This review concerns a nanobody (VHH) of 124 residues modelled against a TerB family tellurite resistance protein from Spirosoma; the target sequence used may be only one domain of that protein. Every structure and every effect on binding described here was computed, by a model that predicts complexes and scores their interfaces, and nothing was measured. Residues are numbered sequentially along each chain, not by an antibody scheme.

Target sequence: MYSPEISLGFGSIVYALSKLDGHVQKEETQIAQFLLSEGPHSALALSGYFLRESVQESAEDAYAFGMRRLIDKRAELTERTKRRFVTILLRVARSHEGMSPAELLFIRTFWRDIQPL

Starting nanobody sequence: QVQLQESGGGLVQPGGSLRLSCAASGRTLFNPSMGWFRQAPGKGREFVASIDSDGSSTDYTDSVKGRFTISRDNAKNTMYLQMNNLKPEDTATYYCARYYGFLFSRNPNNIAHWGQGTQVTVSS

In silico complex, binder last:
């Protein structure tokens, strides 16, 4: 079970994916809320997402915040957790009209960014 | 604490070459994505090049493509920028940068740590 900081950071990563095209769709927020509610420290994960959505934070800043949290607590990231994170991102990206090339690149690059952690 | 130390700057004639190095020190249990930015007098820092953690992906600003090559040696915790065919407009302070991640590597807000900078001057 990983610390609340990782949940907060991952919520921010999910938001960054949703914000990638500049606009967060309602379908994306509904799926993100469902999936983040199933994880540890769900209140913090949801805060990581919805506080950023409320202030329209950029995808770039949200990604940096999220990655900072994951890096700071990297000893807690198991290979199972890393795979679960990517699975959640794939499910959010496929929630409407299928996955765009930008979303695929995001998820592929995120996977590479967390591999050395 | 991670610290970044640049070296290899100097004065060079147009058409010349320089190789910049950036040595990372401190506790490094992983190899983060890194990059180079530069700042000419009176201007903001601009992206030059980036490289991901294992060196398999790189990115370059258009004005340096074909002239500059970013590389890394993870065994030495060092990143390099080989600069060939230097031009006066390449004159700047060059900063080594460590990213939170390779995604969005052109955005300076994605920089976790900056080096102190090394001066490159291209002048006849």

The site lay mostly on helices of the target. It combined a nonpolar surface, including Ala59, Tyr63, Ala64, Ile71 and Phe106, with charged residues: Glu60, Asp61, Arg68, Arg112 and Asp113. Pro116, in a loop, sat at its edge.

The starting nanobody used three loops. In CDR1, Phe30 packed on the target's Ile71, Arg74, Pro116 and Leu117. In CDR2, Asp52 and Asp54 formed salt bridges with the target's Arg112, and Ser56 hydrogen-bonded to it. In CDR3, Tyr100 met Ala64 and Arg68, while Phe102, Leu103 and Phe104 covered nonpolar surface around Tyr63, Phe106 and Thr109. This was the first parent.

The first mutant, S56W+L103I, joined a CDR2 change to a CDR3 change. It was predicted to destabilize the complex severely, so the parent stayed. Ser56 had hydrogen-bonded to the target's Arg112, and Leu103 had packed on Tyr63, Phe106 and Thr109, but the model no longer placed the mutant with confidence. Tryptophan's bulk may have been hard to fit in CDR2, though the pair cannot show which change did the damage.

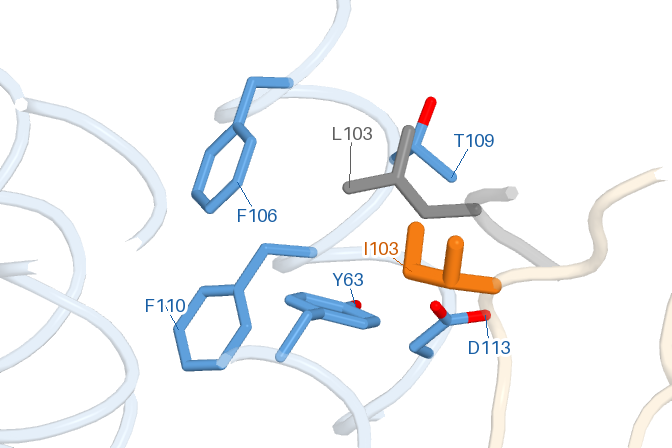
Close-up of L103I in the parent's pose, with the old side chain gray, the new one orange and the target's Tyr63, Phe106, Thr109, Phe110 and Asp113 blue. Each close-up shows one of several predicted models, with close polar atoms joined by dashes; the discussion ignores those that don't recur across predictions.

L103M was then made alone in CDR3. It ranked far higher than the parent in the prediction and replaced it. Leu103 had packed on the target's Tyr63, Phe106 and Thr109; Met103 reached Ala59, Glu60, Tyr63 and Phe106 in a shifted pose. The CDR2 contacts with Arg112 from Asp52, Asp54 and Ser56 were lost. Methionine's long, flexible, nonpolar side chain probably suited this surface well enough to outweigh them.

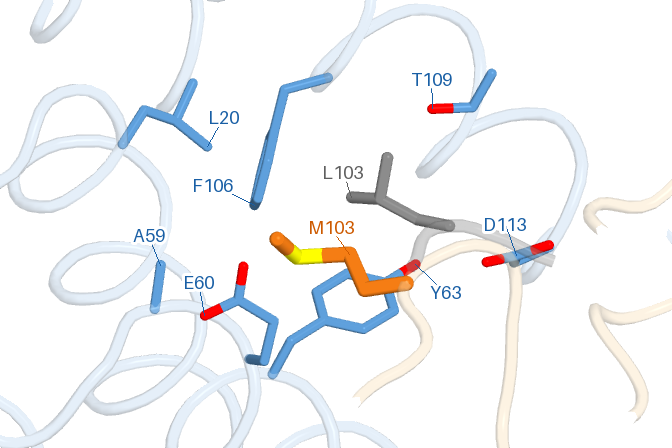
Close-up of L103M with the target's Leu20, Ala59, Glu60, Tyr63, Phe106, Thr109 and Asp113.

The next mutant, L29R+F102N, placed a charged side chain in CDR1 and a polar one in CDR3. It was predicted to stabilize the complex by a clear margin, and both changes were carried forward. Leu29 had made only slight contact with the target's Pro116, whereas Arg29 hydrogen-bonded to that residue's backbone. Phe102 had packed on Tyr63, Phe106 and Thr109. Asn102 gave those up for Arg112 and a side-chain hydrogen bond to Asp113, keeping its own backbone hydrogen bond to Asp113. A polar side chain plausibly suits these charged neighbors better, but the two changes were not separated.

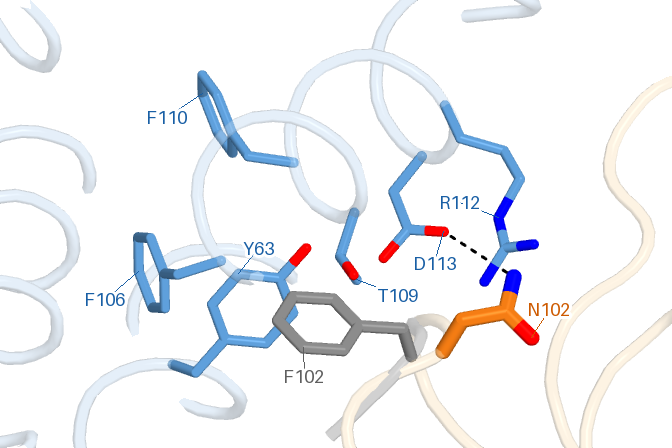
Close-up of F102N with the target's Tyr63, Phe106, Thr109, Phe110, Arg112 and Asp113.

S105F put an aromatic ring in CDR3. The mutant came out far behind in the prediction, and the parent was kept. Ser105 had only grazed the target's Glu60 and Asp61, while Phe105 packed on Glu60, Tyr63 and Ala64. Meanwhile Met103 lost Ala59 and Glu60 and picked up Thr109. The bulky ring probably crowded Met103 out of a better position.

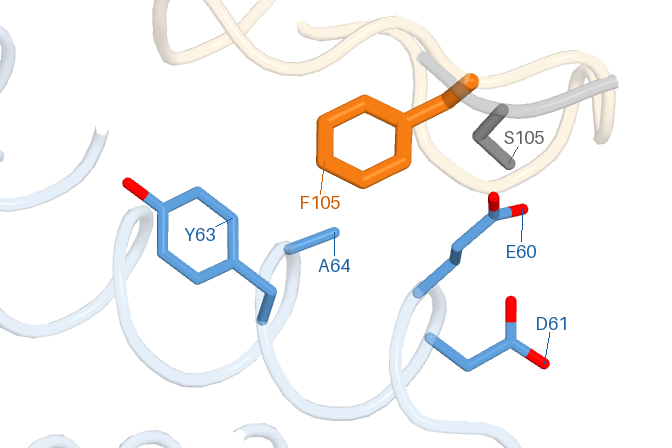
Close-up of S105F with the target's Glu60, Asp61, Tyr63 and Ala64.

N102K+N110Y changed two CDR3 asparagines together. It ranked far lower than the parent in the prediction and was dropped. Asn102 had hydrogen-bonded to the target's Asp113, and Asn110 had hydrogen-bonded to Asp61 while packing on it and on Ala64. No reliable pose was found for the mutant. Tyrosine may simply have been too large for position 110, but either change could be responsible.

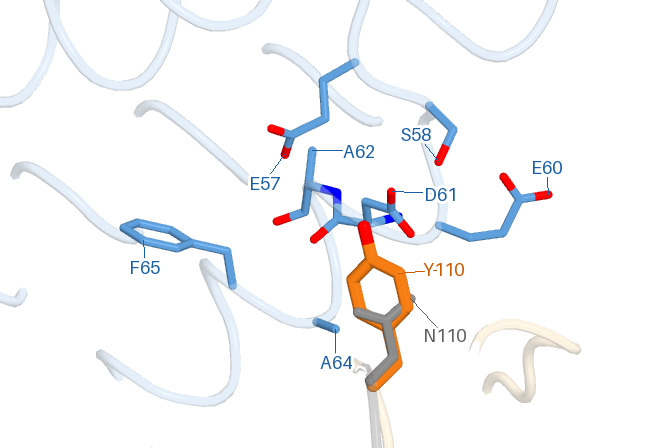
Close-up of N110Y in the parent's pose, with the target's Glu57, Ser58, Glu60, Asp61, Ala62, Ala64 and Phe65.

N110R tested that CDR3 position by itself. It was predicted to destabilize the complex strongly, leaving the parent in place. The contacts of Asn110 with the target's Asp61 and Ala64 were the ones at stake, and the model lost confidence in the complex. Arginine's charge is opposite to that of Asp61, so its greater size is the likelier problem.

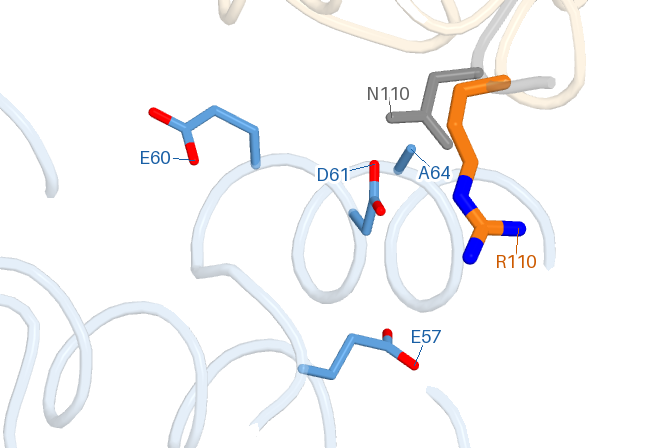
Close-up of N110R with the target's Glu57, Glu60, Asp61 and Ala64.

N110E brought a negative charge to the same place. This mutant, too, fell far behind in the prediction, and the parent did not change. Asn110 had hydrogen-bonded to the target's Asp61; with Glu110 the binding pose became uncertain. Repulsion between two negative side chains is a reasonable explanation.

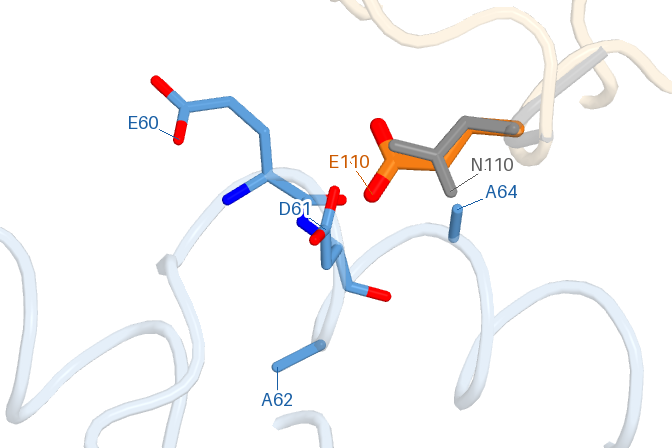
Close-up of N110E in the parent's pose, with the target's Glu60, Asp61, Ala62 and Ala64.

F30N+Y100Q replaced an aromatic residue in CDR1 and another in CDR3. It ranked far lower in the prediction, so neither change was kept. In the parent, Phe30 packed on the target's Asp113, and Tyr100 packed on Ala64, Arg68 and Ile71. The mutant had no dependable pose. Losing the tyrosine ring from a partly nonpolar surface may have hurt, but the pair leaves the blame open.

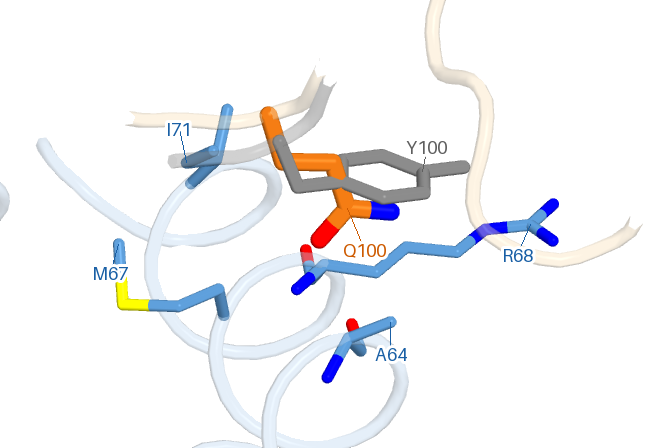
Close-up of Y100Q in the parent's pose, with the target's Ala64, Met67, Arg68 and Ile71.

N107A shortened a CDR3 side chain. The complex was predicted to be greatly destabilized, and the parent stood. Asn107 had hydrogen-bonded to the target's Asp61. Alanine's side chain cannot form such a bond, which probably contributed to the loss of a confident pose.

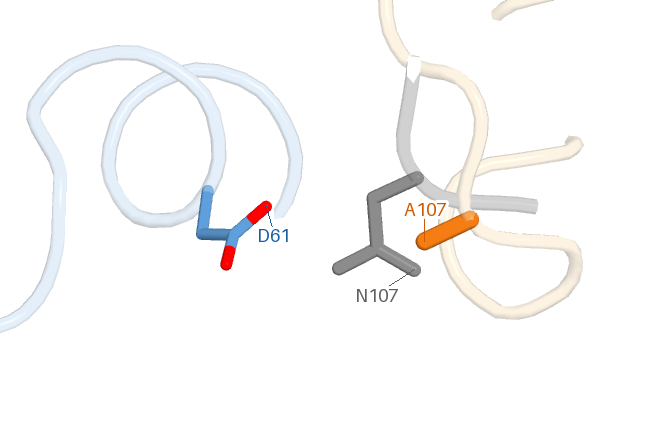
Close-up of N107A with the target's Asp61.

N110Q kept the amide group at position 110 but lengthened the side chain. It still came out far behind the parent in the prediction and was not adopted. Gln110 continued to pack on the target's Asp61 and Ala64 but lost the hydrogen bond to Asp61, while Ser105 gained one to the same residue. The extra length seems to have cost the original bond, and the new one evidently did not compensate.

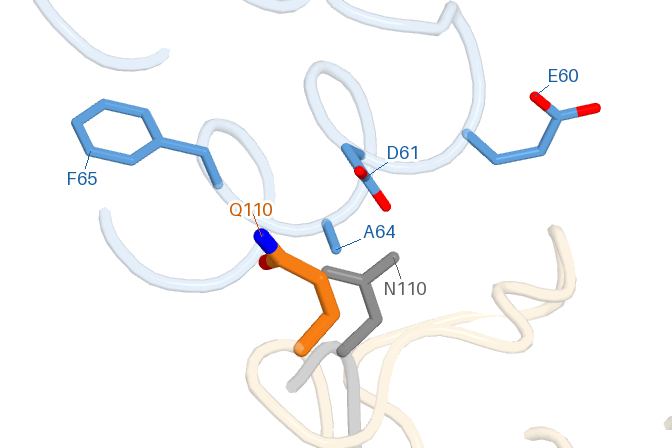
Close-up of N110Q with the target's Glu60, Asp61, Ala64 and Phe65.

F104K exchanged an aromatic residue in CDR3 for a charged one. The mutant ranked lower in the prediction, a plain loss though not among the largest, and the parent remained. Both Phe104 and Lys104 made only marginal contact with the target's Glu60. Elsewhere, Asn102 lost its side-chain hydrogen bond to Asp113, and Met103 lost Ala59. The direct contacts do not explain the result; an indirect effect on those neighbors is possible.

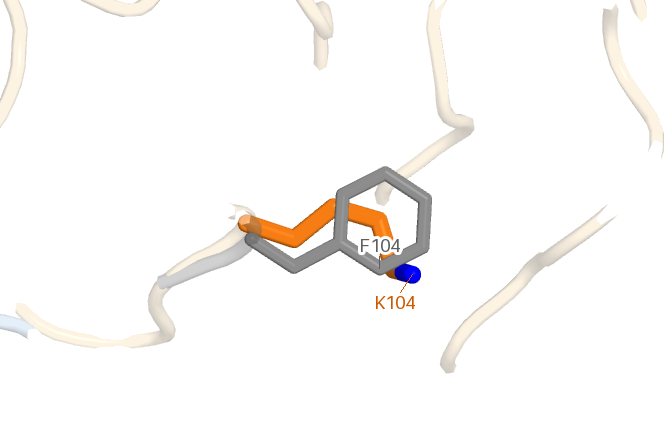
Close-up of F104K, where no target residue is near enough to be drawn.

N107E put a negative charge at a position already facing the target's Asp61. It was predicted to destabilize the complex heavily, and the parent was retained. The hydrogen bond from Asn107 to Asp61 had no confident replacement, because the pose itself became unreliable. Like charges probably repelled each other here.

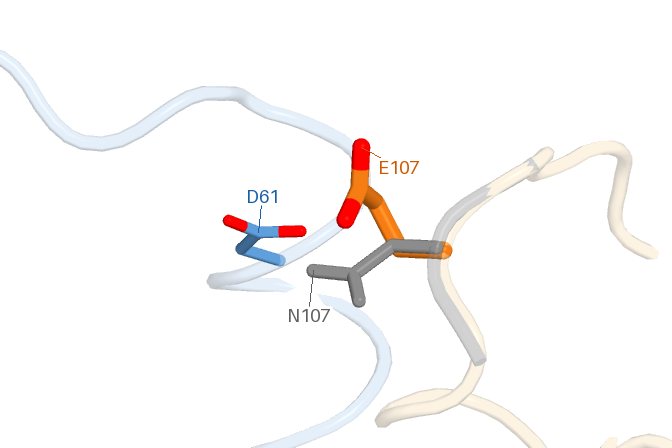
Close-up of N107E with the target's Asp61, drawn in the parent's pose.

N107R offered the opposite charge at that position. It was predicted to leave binding essentially unchanged, so the parent, still with Asn107, was kept. Arg107 packed on the target's Asp61 and formed a salt bridge with it in place of the hydrogen bond. The attraction between opposite charges plausibly made up for what was lost.

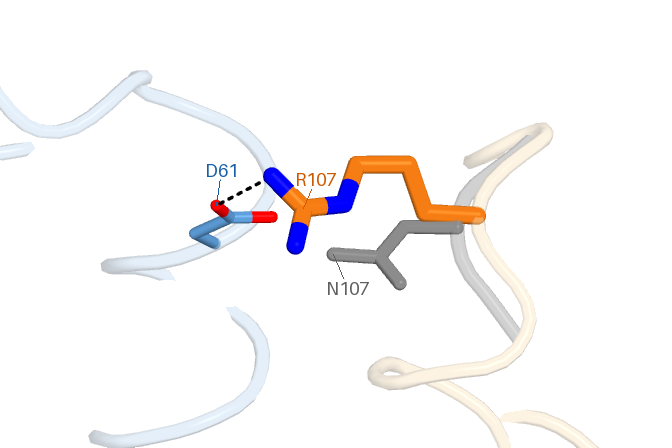
Close-up of N107R with the target's Asp61.

F30A trimmed an aromatic side chain in CDR1. The mutant was predicted to stabilize the complex clearly and became the new parent. Phe30 had packed on the target's Asp113; Ala30 made only a light contact with Pro116. A large nonpolar ring beside a charged residue may have been a poor match, so that removing it cost little, although the contacts alone do not account for a gain.

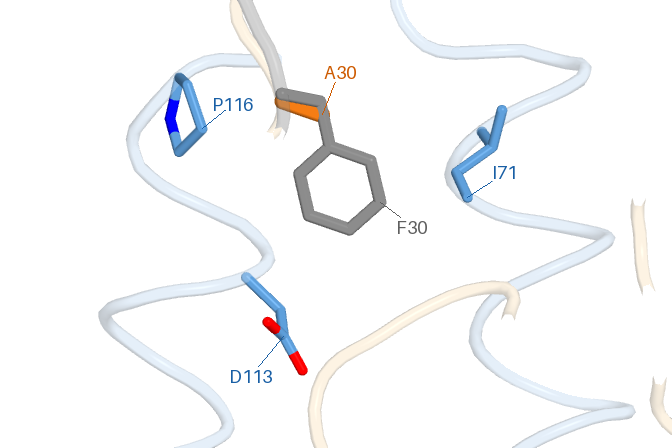
Close-up of F30A with the target's Ile71, Asp113 and Pro116.

Y100D+N102Q altered two CDR3 positions. It ranked far below the parent in the prediction, and both changes were discarded. Tyr100 had packed on the target's Ala64, Arg68 and Ile71, and Asn102 had hydrogen-bonded to Asp113 through both backbone and side chain. The mutant's pose could not be trusted. Aspartate lacks the ring that covered the nonpolar residues, but the separate effects are unknown.

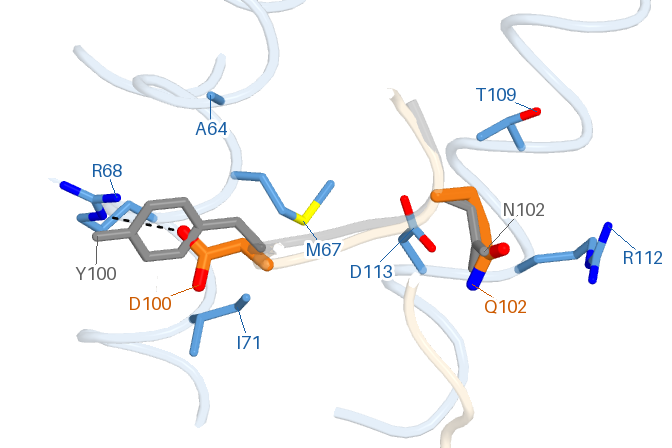
Close-up of Y100D and N102Q with the target's Ala64, Met67, Arg68, Ile71, Thr109, Arg112 and Asp113.

R29I+Y100W paired a CDR1 change with a CDR3 change. It was predicted to destabilize the complex badly, and the parent held. Arg29 had lightly touched the target's Pro116, and Ile29 packed on it. Trp100 packed on the same Ala64, Arg68 and Ile71 as Tyr100 had. These contacts do not explain so large a loss, nor show which change caused it.

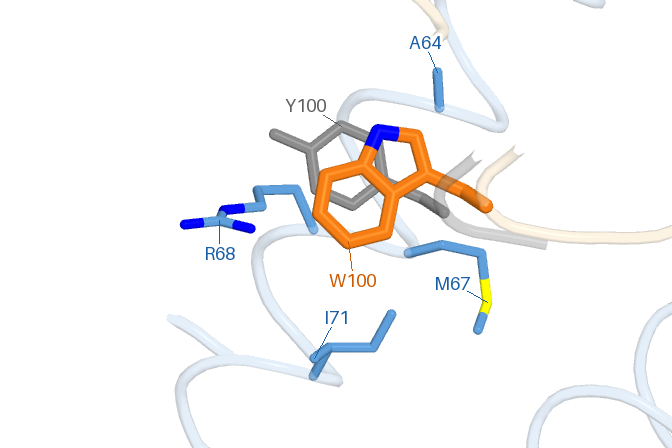
Close-up of Y100W with the target's Ala64, Met67, Arg68 and Ile71.

Y100R changed the CDR3 tyrosine alone. The mutant came out far behind in the prediction and did not replace the parent. Tyr100 had packed on the target's Ala64, Arg68 and Ile71. In a different pose, Arg100 formed salt bridges with Glu60 and Asp61, plus a backbone hydrogen bond to Glu60. Arginine's positive charge probably favored those acidic residues at the expense of the original arrangement.

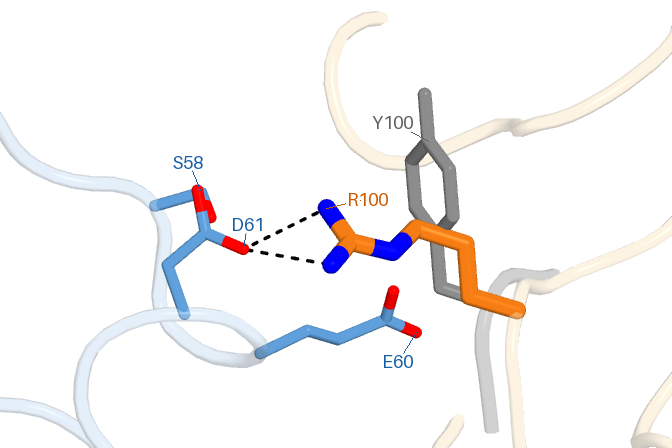
Close-up of Y100R, with the old binder laid onto the new pose, and the target's Ser58, Glu60 and Asp61.

The best design overall was therefore the F30A mutant, which carried L29R+F30A+F102N+L103M relative to the start. It was predicted to bind far better than the starting nanobody, with a confident interface.

Final nanobody sequence: QVQLQESGGGLVQPGGSLRLSCAASGRTRANPSMGWFRQAPGKGREFVASIDSDGSSTDYTDSVKGRFTISRDNAKNTMYLQMNNLKPEDTATYYCARYYGNMFSRNPNNIAHWGQGTQVTVSS

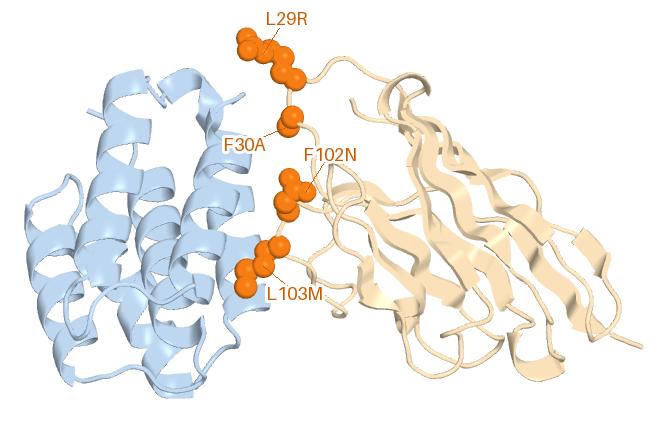
The whole final complex, with the target pale blue, the binder pale orange and the side chains that differ from the start shown as orange spheres.

The predictions favor a binder that meets this target mainly through CDR3. Position 103 wants a long, flexible, nonpolar side chain: methionine covered Ala59, Glu60, Tyr63 and Phe106 and clearly surpassed leucine, while isoleucine was tried only alongside S56W. Position 100 favors tyrosine over Ala64, Arg68 and Ile71. Arginine failed there alone; glutamine, aspartate and tryptophan failed only in pairs, so their own effects are less certain.

Around the target's Asp61, position 110 favors asparagine, whose hydrogen bond was not matched by glutamine, arginine or glutamate. Position 107 accepts asparagine or arginine, but alanine and glutamate are best avoided. Asparagine at 102 suits Asp113, though its benefit arrived together with Arg29, so neither can be credited alone.

Position 105 is better small than aromatic, and 104 better phenylalanine than lysine, despite little direct contact. In CDR1, alanine at 30 is favored over phenylalanine. In CDR2, Ser53 hydrogen-bonded to Arg112 in the final model but was never varied. Overall, the predictions favor nonpolar cover over the helices, precise polar contacts with Asp61 and Asp113, and no added bulk or negative charge beside Asp61.